Interviewer: The target is a DUF982 domain-containing protein from Mesorhizobium waimense, possibly just one domain of it: MPKSIYDRGLLKPPDIARLQRVFDEACQRREAHPESAEAREIALTLLALHNAGMVEEDMLMEAVGFRRLDSKSA

The starting design is a 94-residue minibinder: SKKLLKEIKDYLKELAKNAPPDIKKLINAIIAKIEEMIEEEEEEEEEEEEEVLKEIREMLEVLKESMKKSIGKGVSALMLVLVENLYNIVANLP

Where do they meet?

Designer: The binder's first helix lies against target Tyr6, Leu10, Leu11, Pro13, Ile16 and Gln20. Its fourth helix covers a largely hydrophobic surface including target Phe23, Ala43, Leu44 and Leu47, with Arg40 alongside. All structures here are predicted, and effects on binding are computed from their interfaces rather than measured.

Interviewer: What does p.Leu78Met do?

Designer: Leu78, in the fourth helix, sits against target Gln20, Phe23 and Ala43. Predicted binding is essentially unchanged, so the starting design stays. Methionine keeps those partners and adds target Leu19, suggesting that either hydrophobic side chain fits.

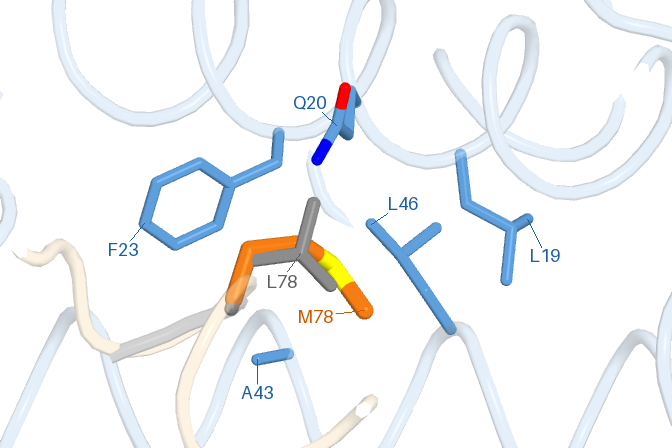
Binder p.Leu78Met near target Leu19, Gln20, Phe23 and Ala43, with the old side chain gray, the new one orange and target residues blue. Each close-up shows one of several predicted models, with close polar atoms joined by dashes; the text follows the consensus of the predictions, so the two can differ.

Interviewer: How about p.Glu7Asp with p.Leu86Lys?

Designer: Glu7, in the first helix, rests on target Tyr6 and Leu10, while Leu86, in the fourth, only grazes that leucine. The design underperforms badly in silico, and no reliable binding arrangement emerges. A charged lysine beside the target's leucine could be responsible, but the two mutations cannot be separated.

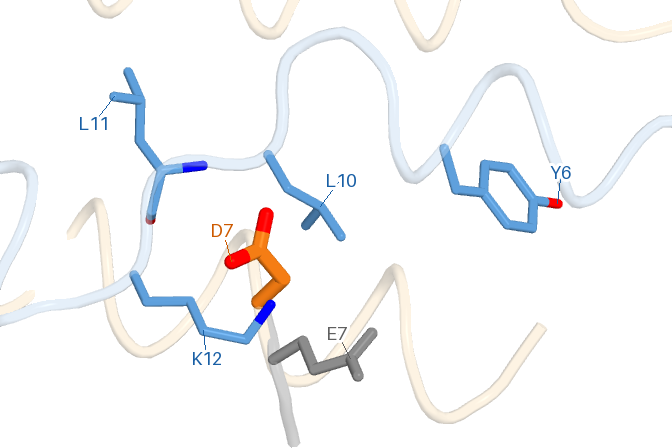
Binder p.Glu7Asp with target Tyr6, Leu10, Leu11 and Lys12.

Interviewer: And p.Glu7Tyr with p.Glu84Arg?

Designer: Glu7 again starts against target Tyr6 and Leu10, and Glu84, in the fourth helix, forms a salt bridge with target Arg40. Predicted affinity hardly moves, and neither mutation is kept. Tyr7 lies against target Leu10 and Leu11 and hydrogen-bonds to the latter's backbone, while Arg84 has no lasting partner. Either the salt bridge matters little or the tyrosine offsets its loss.

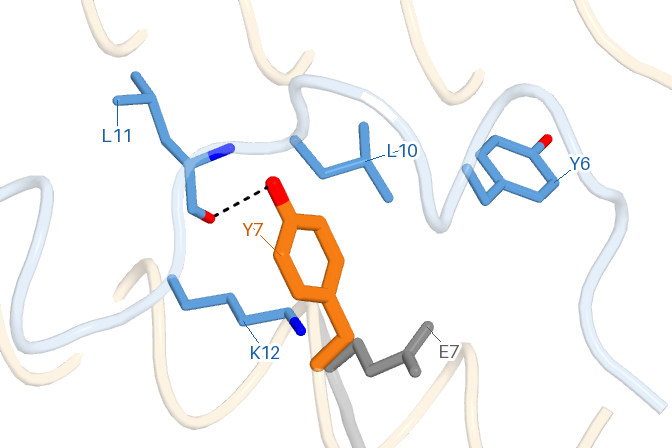
Binder p.Glu7Tyr with target Tyr6, Leu10, Leu11 and Lys12.

Interviewer: What happens with p.Leu15Lys?

Designer: Leu15, in the first helix, has no consistent contact with the target. The mutation is predicted to destabilize the complex greatly. Lysine just brushes target Ile16, while binder Asp10 and Glu14 lose target Pro13, and binder Tyr11 loses target Leu11. Leucine may help hold the helix in position, a job poorly suited to a charged side chain.

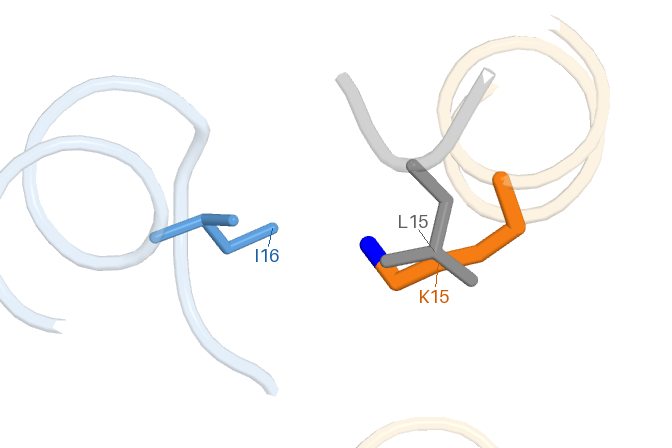
Binder p.Leu15Lys with target Ile16.

Interviewer: What about p.Glu14Asp and p.Asn18Ser together?

Designer: Both are in the first helix, where Glu14 lies over target Pro13 and Ile16, and Asn18 hydrogen-bonds to target Gln20. Predicted binding is weaker. Asp14 scarcely reaches the isoleucine, and Ser18 has no regular partner. The shorter side chains probably fail to span the gap, though their individual effects are unknown.

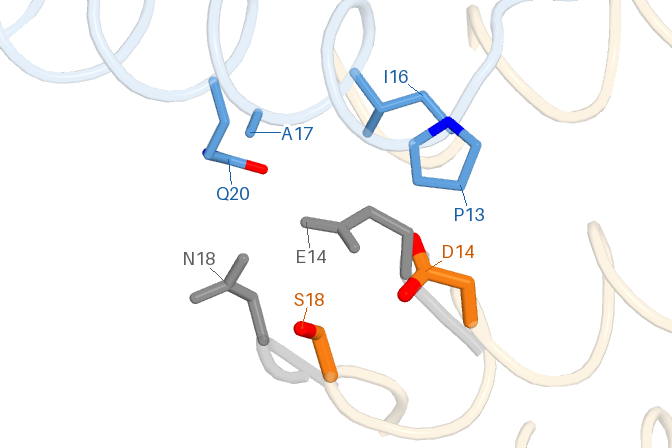
Binder p.Glu14Asp and p.Asn18Ser with target Pro13, Ile16, Ala17 and Gln20.

Interviewer: How does p.Leu86Val fare?

Designer: Leu86 makes only glancing contact with target Leu10. Predicted affinity increases, and this becomes the best design so far. Valine settles against that leucine, and binder Leu93 picks up target Pro2. The compact, branched side chain may let the surfaces fit more closely.

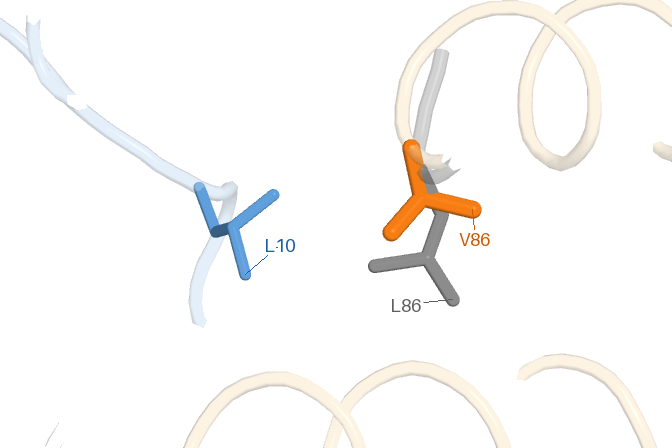
Binder p.Leu86Val with target Leu10.

Interviewer: What does p.Ile89Asn do on that background?

Designer: Ile89, in the fourth helix, also leans on target Leu10. This design is expected to be a weaker binder than the best design so far. Asparagine touches target Tyr6 and Leu10, but binder Leu93 loses target Pro2. A polar amide is probably a poorer partner than isoleucine for this hydrophobic patch.

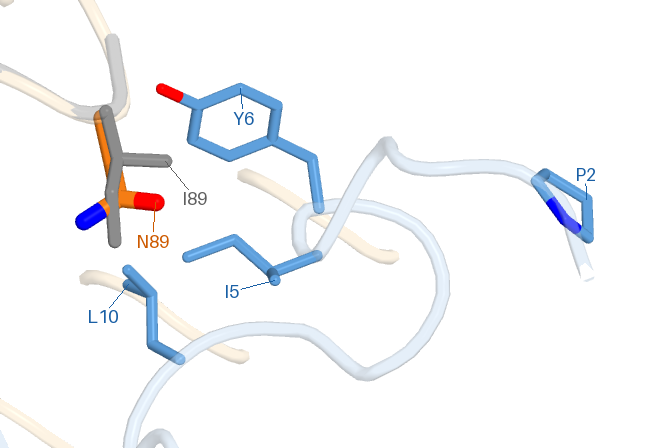
Binder p.Ile89Asn with target Pro2, Ile5, Tyr6 and Leu10.

Interviewer: And p.Ser1Ile?

Designer: Ser1, at the binder's amino terminus, has no persistent target contact. Predicted affinity decreases sharply. Isoleucine has no such contact either, and binder Ile89 actually gains target Ile5 and Gly9, so the contacts leave this result unexplained.

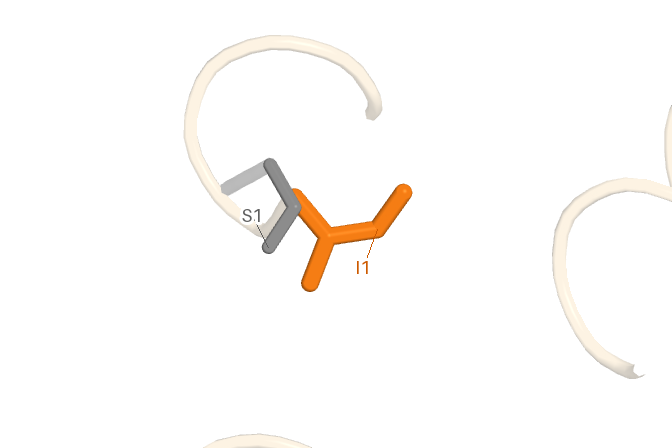
Binder p.Ser1Ile, with no target residue close enough to be drawn.

Interviewer: What comes of p.Leu4Tyr with p.Glu7Ala?

Designer: In the best design so far, these first-helix residues make only faint contacts, Leu4 with target Met1 and Pro2, and Glu7 with target Leu10. The pair outperforms that design in silico and is carried forward with Val86. Tyr4 meets target Ile5, and Ala7 meets target Tyr6. Binder Ile89 gains target Ile5 and Gly9, and binder Asn85 hydrogen-bonds to that glycine's backbone. The target's amino-terminal region seems better enclosed, though this comparison cannot credit either mutation alone.

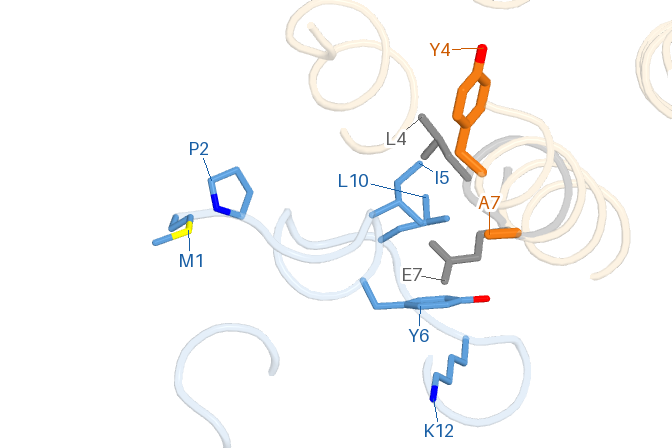
Binder p.Leu4Tyr and p.Glu7Ala with target Met1, Pro2, Ile5, Tyr6, Leu10 and Lys12.

Interviewer: How about p.Met79Glu with p.Leu93Ala?

Designer: Met79, in the fourth helix, has no regular target partner, while Leu93, in the binder's tail, lies against target Arg8. Predicted binding is much weaker. Glu79 makes no lasting contact, Ala93 hardly reaches the arginine, and binder Asn18 loses target Gln20. Both the shortened tail residue and the new charge could contribute.

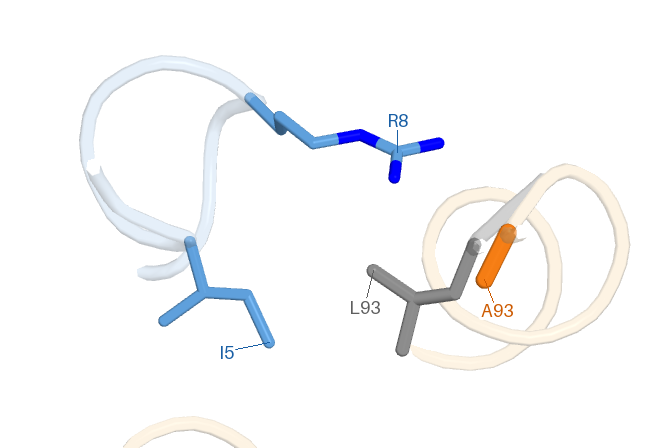
Binder p.Leu93Ala with target Ile5 and Arg8.

Interviewer: And p.Met79Glu with p.Ala7Glu?

Designer: Ala7 sits against target Tyr6, and Met79 again starts without a target partner. The combination is predicted to destabilize the complex severely. Glu7 contacts target Ile5 and Tyr6, Glu79 skims target Gln20, and binder Asn18 loses that glutamine. Suspicion falls on Glu79, common to both designs, perhaps because methionine supports the binder's own packing.

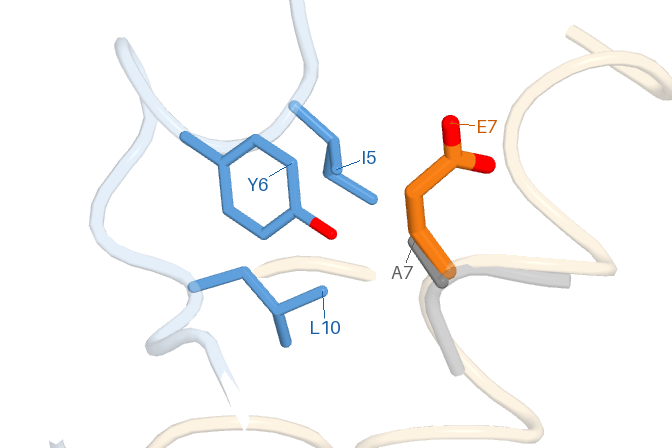
Binder p.Ala7Glu with target Ile5, Tyr6 and Leu10.

Interviewer: What does p.Leu93Ala do alone?

Designer: It replaces the leucine resting on target Arg8, and predicted affinity decreases. Alanine only grazes the arginine, and binder Asn18 again loses target Gln20. Leucine probably covers the hydrocarbon part of the arginine side chain in a way a methyl group cannot. The loss is smaller than it is with Glu79, suggesting that the glutamate has its own cost.

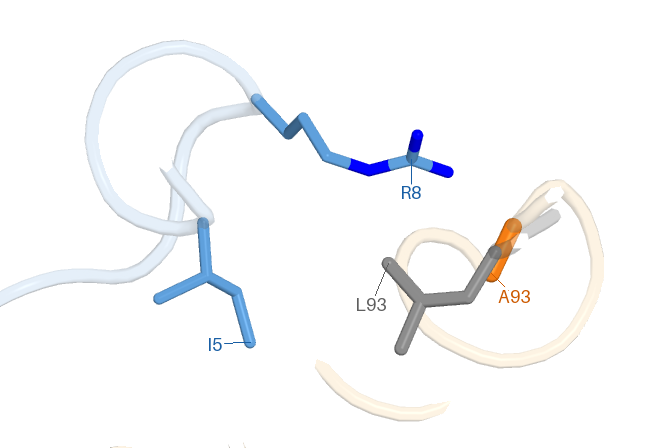
Binder p.Leu93Ala with target Ile5 and Arg8.

Interviewer: How does p.Ile89Asn behave with Tyr4 and Ala7 present?

Designer: Ile89 now nestles among target Ile5, Arg8, Gly9 and Leu10. The design underperforms in silico. Asparagine keeps the leucine and hydrogen-bonds to the backbone of target Arg8, but binder Ile8 loses target Ile5. The hydrogen bond apparently fails to make up for the lost hydrophobic packing.

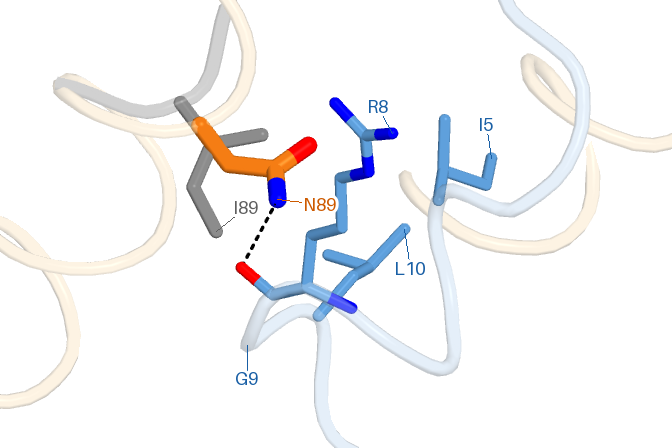
Binder p.Ile89Asn with target Ile5, Arg8, Gly9 and Leu10.

Interviewer: What about p.Lys9Arg with p.Leu93Ala?

Designer: Lys9, in the first helix, has no consistent target contact, and Leu93 covers target Arg8. This design is expected to be a far weaker binder. Arg9 finds no partner and Ala93 scarcely touches target Arg8, although binder Tyr4 and Pro94 now reach it. The drop exceeds that from p.Leu93Ala alone, but the contacts do not show why.

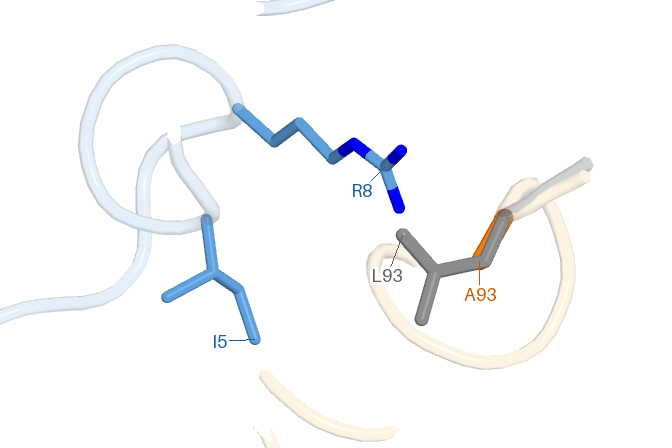
Binder p.Leu93Ala with target Ile5 and Arg8.

Interviewer: And p.Ala7Glu with p.Ile89Asn?

Designer: Ala7 contacts target Tyr6, while Ile89 contacts target Ile5, Arg8, Gly9 and Leu10. Predicted binding is weaker. Glu7 only brushes target Leu10 and Lys12, Asn89 retains just the leucine, and binder Asn85 loses its hydrogen bond to target Gly9. Asn89 may be enough to explain this, given its effect alone.

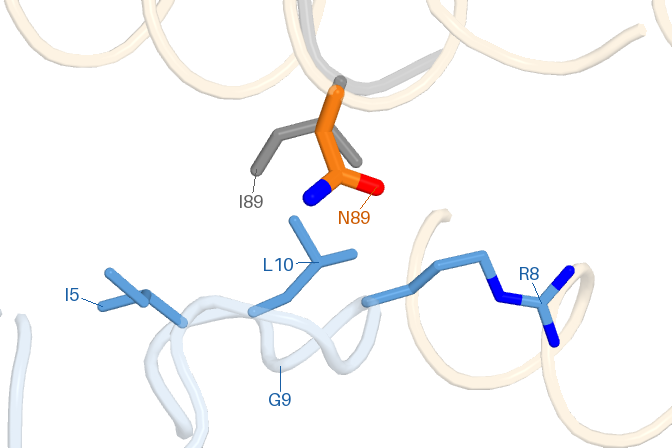
Binder p.Ile89Asn with target Ile5, Arg8, Gly9 and Leu10.

Interviewer: What happens with p.Ala7Glu by itself?

Designer: It replaces the alanine against target Tyr6. Predicted affinity is about the same, so Ala7 stays. Glutamate contacts target Ser4, Ile5 and Tyr6, hydrogen-bonding to the serine and the isoleucine's backbone, while binder Asn85 loses its bond to target Gly9. This tolerance suggests that Tyr4 supplies most of the gain from the earlier pair, and it strengthens the case against Glu79.

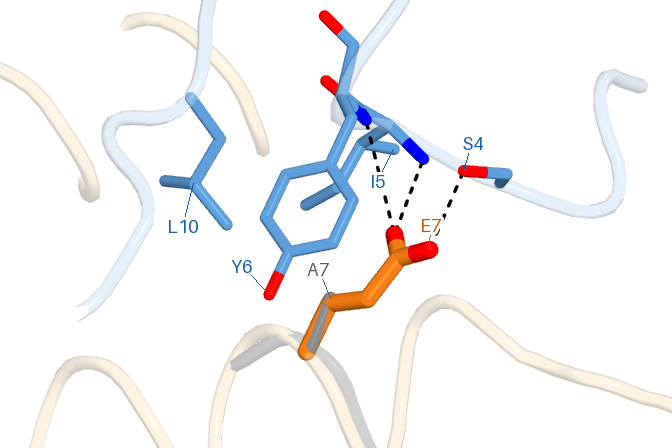
Binder p.Ala7Glu with target Ser4, Ile5, Tyr6 and Leu10.

Interviewer: How do p.Leu15Phe and p.Leu82Met fare?

Designer: Leu15 has no lasting target contact, and Leu82, in the fourth helix, lightly touches target Leu11 and Ile16. Together the mutations are predicted to destabilize the complex. Met82 fits against target Leu11, Ile16 and Leu19, and Phe15 skims the isoleucine, but binder Asn85 loses its hydrogen bond to target Gly9. The new shapes may shift the helices, though neither mutation can be singled out.

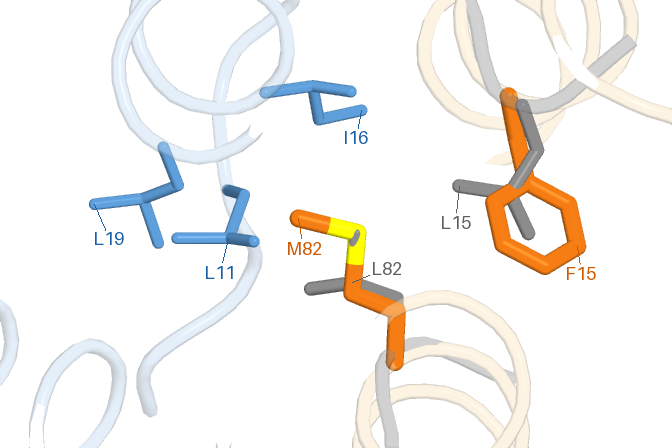
Binder p.Leu82Met and p.Leu15Phe with target Leu11, Ile16 and Leu19.

Interviewer: What does p.Val86Leu do?

Designer: Val86 rests on target Leu10, and this restores the starting residue. The design performs about equally in silico, so valine stays. Leucine again makes only marginal contact. Valine's earlier advantage seems to depend on context, fading once Tyr4 and Ala7 are present.

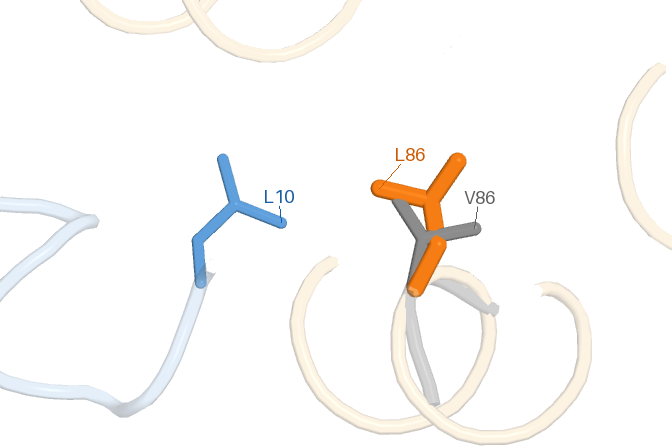
Binder p.Val86Leu with target Leu10.

Interviewer: And p.Tyr11Trp with p.Leu15Pro?

Designer: Tyr11, in the first helix, spans target Leu10, Leu11 and Ile16, while Leu15 has no regular target partner. Predicted affinity decreases steeply. Trp11 keeps target Leu10 and Ile16 and hydrogen-bonds to the backbone of target Leu11, and Pro15 makes no lasting contact. Binder Asp10 loses target Pro13, and binder Asn18 loses target Gln20. Proline commonly disrupts helices, making it the likelier cause, but tryptophan is not cleared.

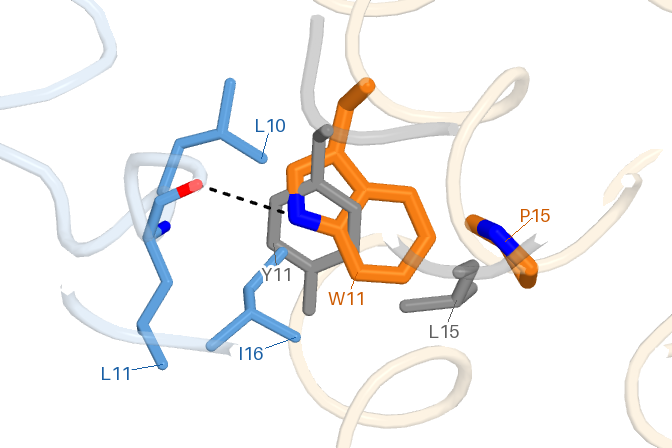
Binder p.Tyr11Trp and p.Leu15Pro with target Leu10, Leu11 and Ile16.

Interviewer: Which design is best overall?

Designer: The one carrying p.Leu4Tyr, p.Glu7Ala and p.Leu86Val, which has a confidently modelled interface and much stronger predicted binding than the start: SKKYLKAIKDYLKELAKNAPPDIKKLINAIIAKIEEMIEEEEEEEEEEEEEVLKEIREMLEVLKESMKKSIGKGVSALMLVLVENVYNIVANLP

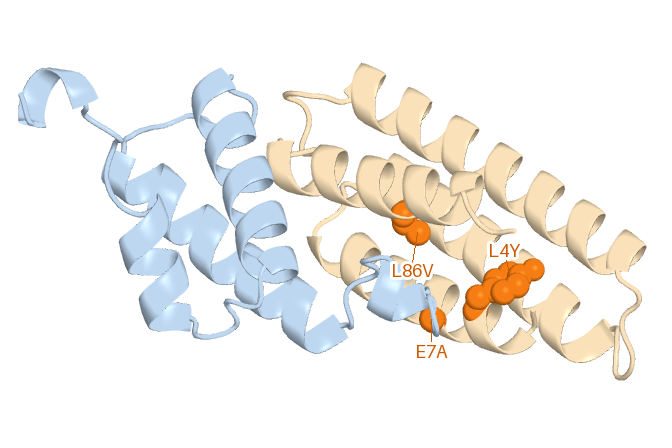
The whole final complex, with the target pale blue, the binder pale orange and side chains that differ from the start as orange spheres.

Interviewer: What does this target want from a binder?

Designer: The predictions favor hydrophobic coverage of the target's amino-terminal region: Tyr4 against target Ile5, Ile89 against target Ile5 and Leu10, and Leu93 along target Arg8. Position 86 takes valine or, in the final background, leucine. Position 7 accepts alanine or glutamate, and position 78 takes leucine or methionine beside target Phe23.

Binder Tyr11, Ala77 and Val81 supply further packing, and Asn85 bonds to the backbone of target Gly9, though none is varied alone. The longer Glu14 and Asn18 are favored as a pair, while the value of binder Glu84's salt bridge remains uncertain.

The predictions argue against polar asparagine at binder position 89, alanine at 93, lysine at 15 and isoleucine at 1. From combinations only, they also caution against Glu79, Lys86, Pro15 and Arg9. They favor keeping binder Ser1, Leu15 and Met79 even though none holds the target directly, and they do not reward extra contacts in themselves.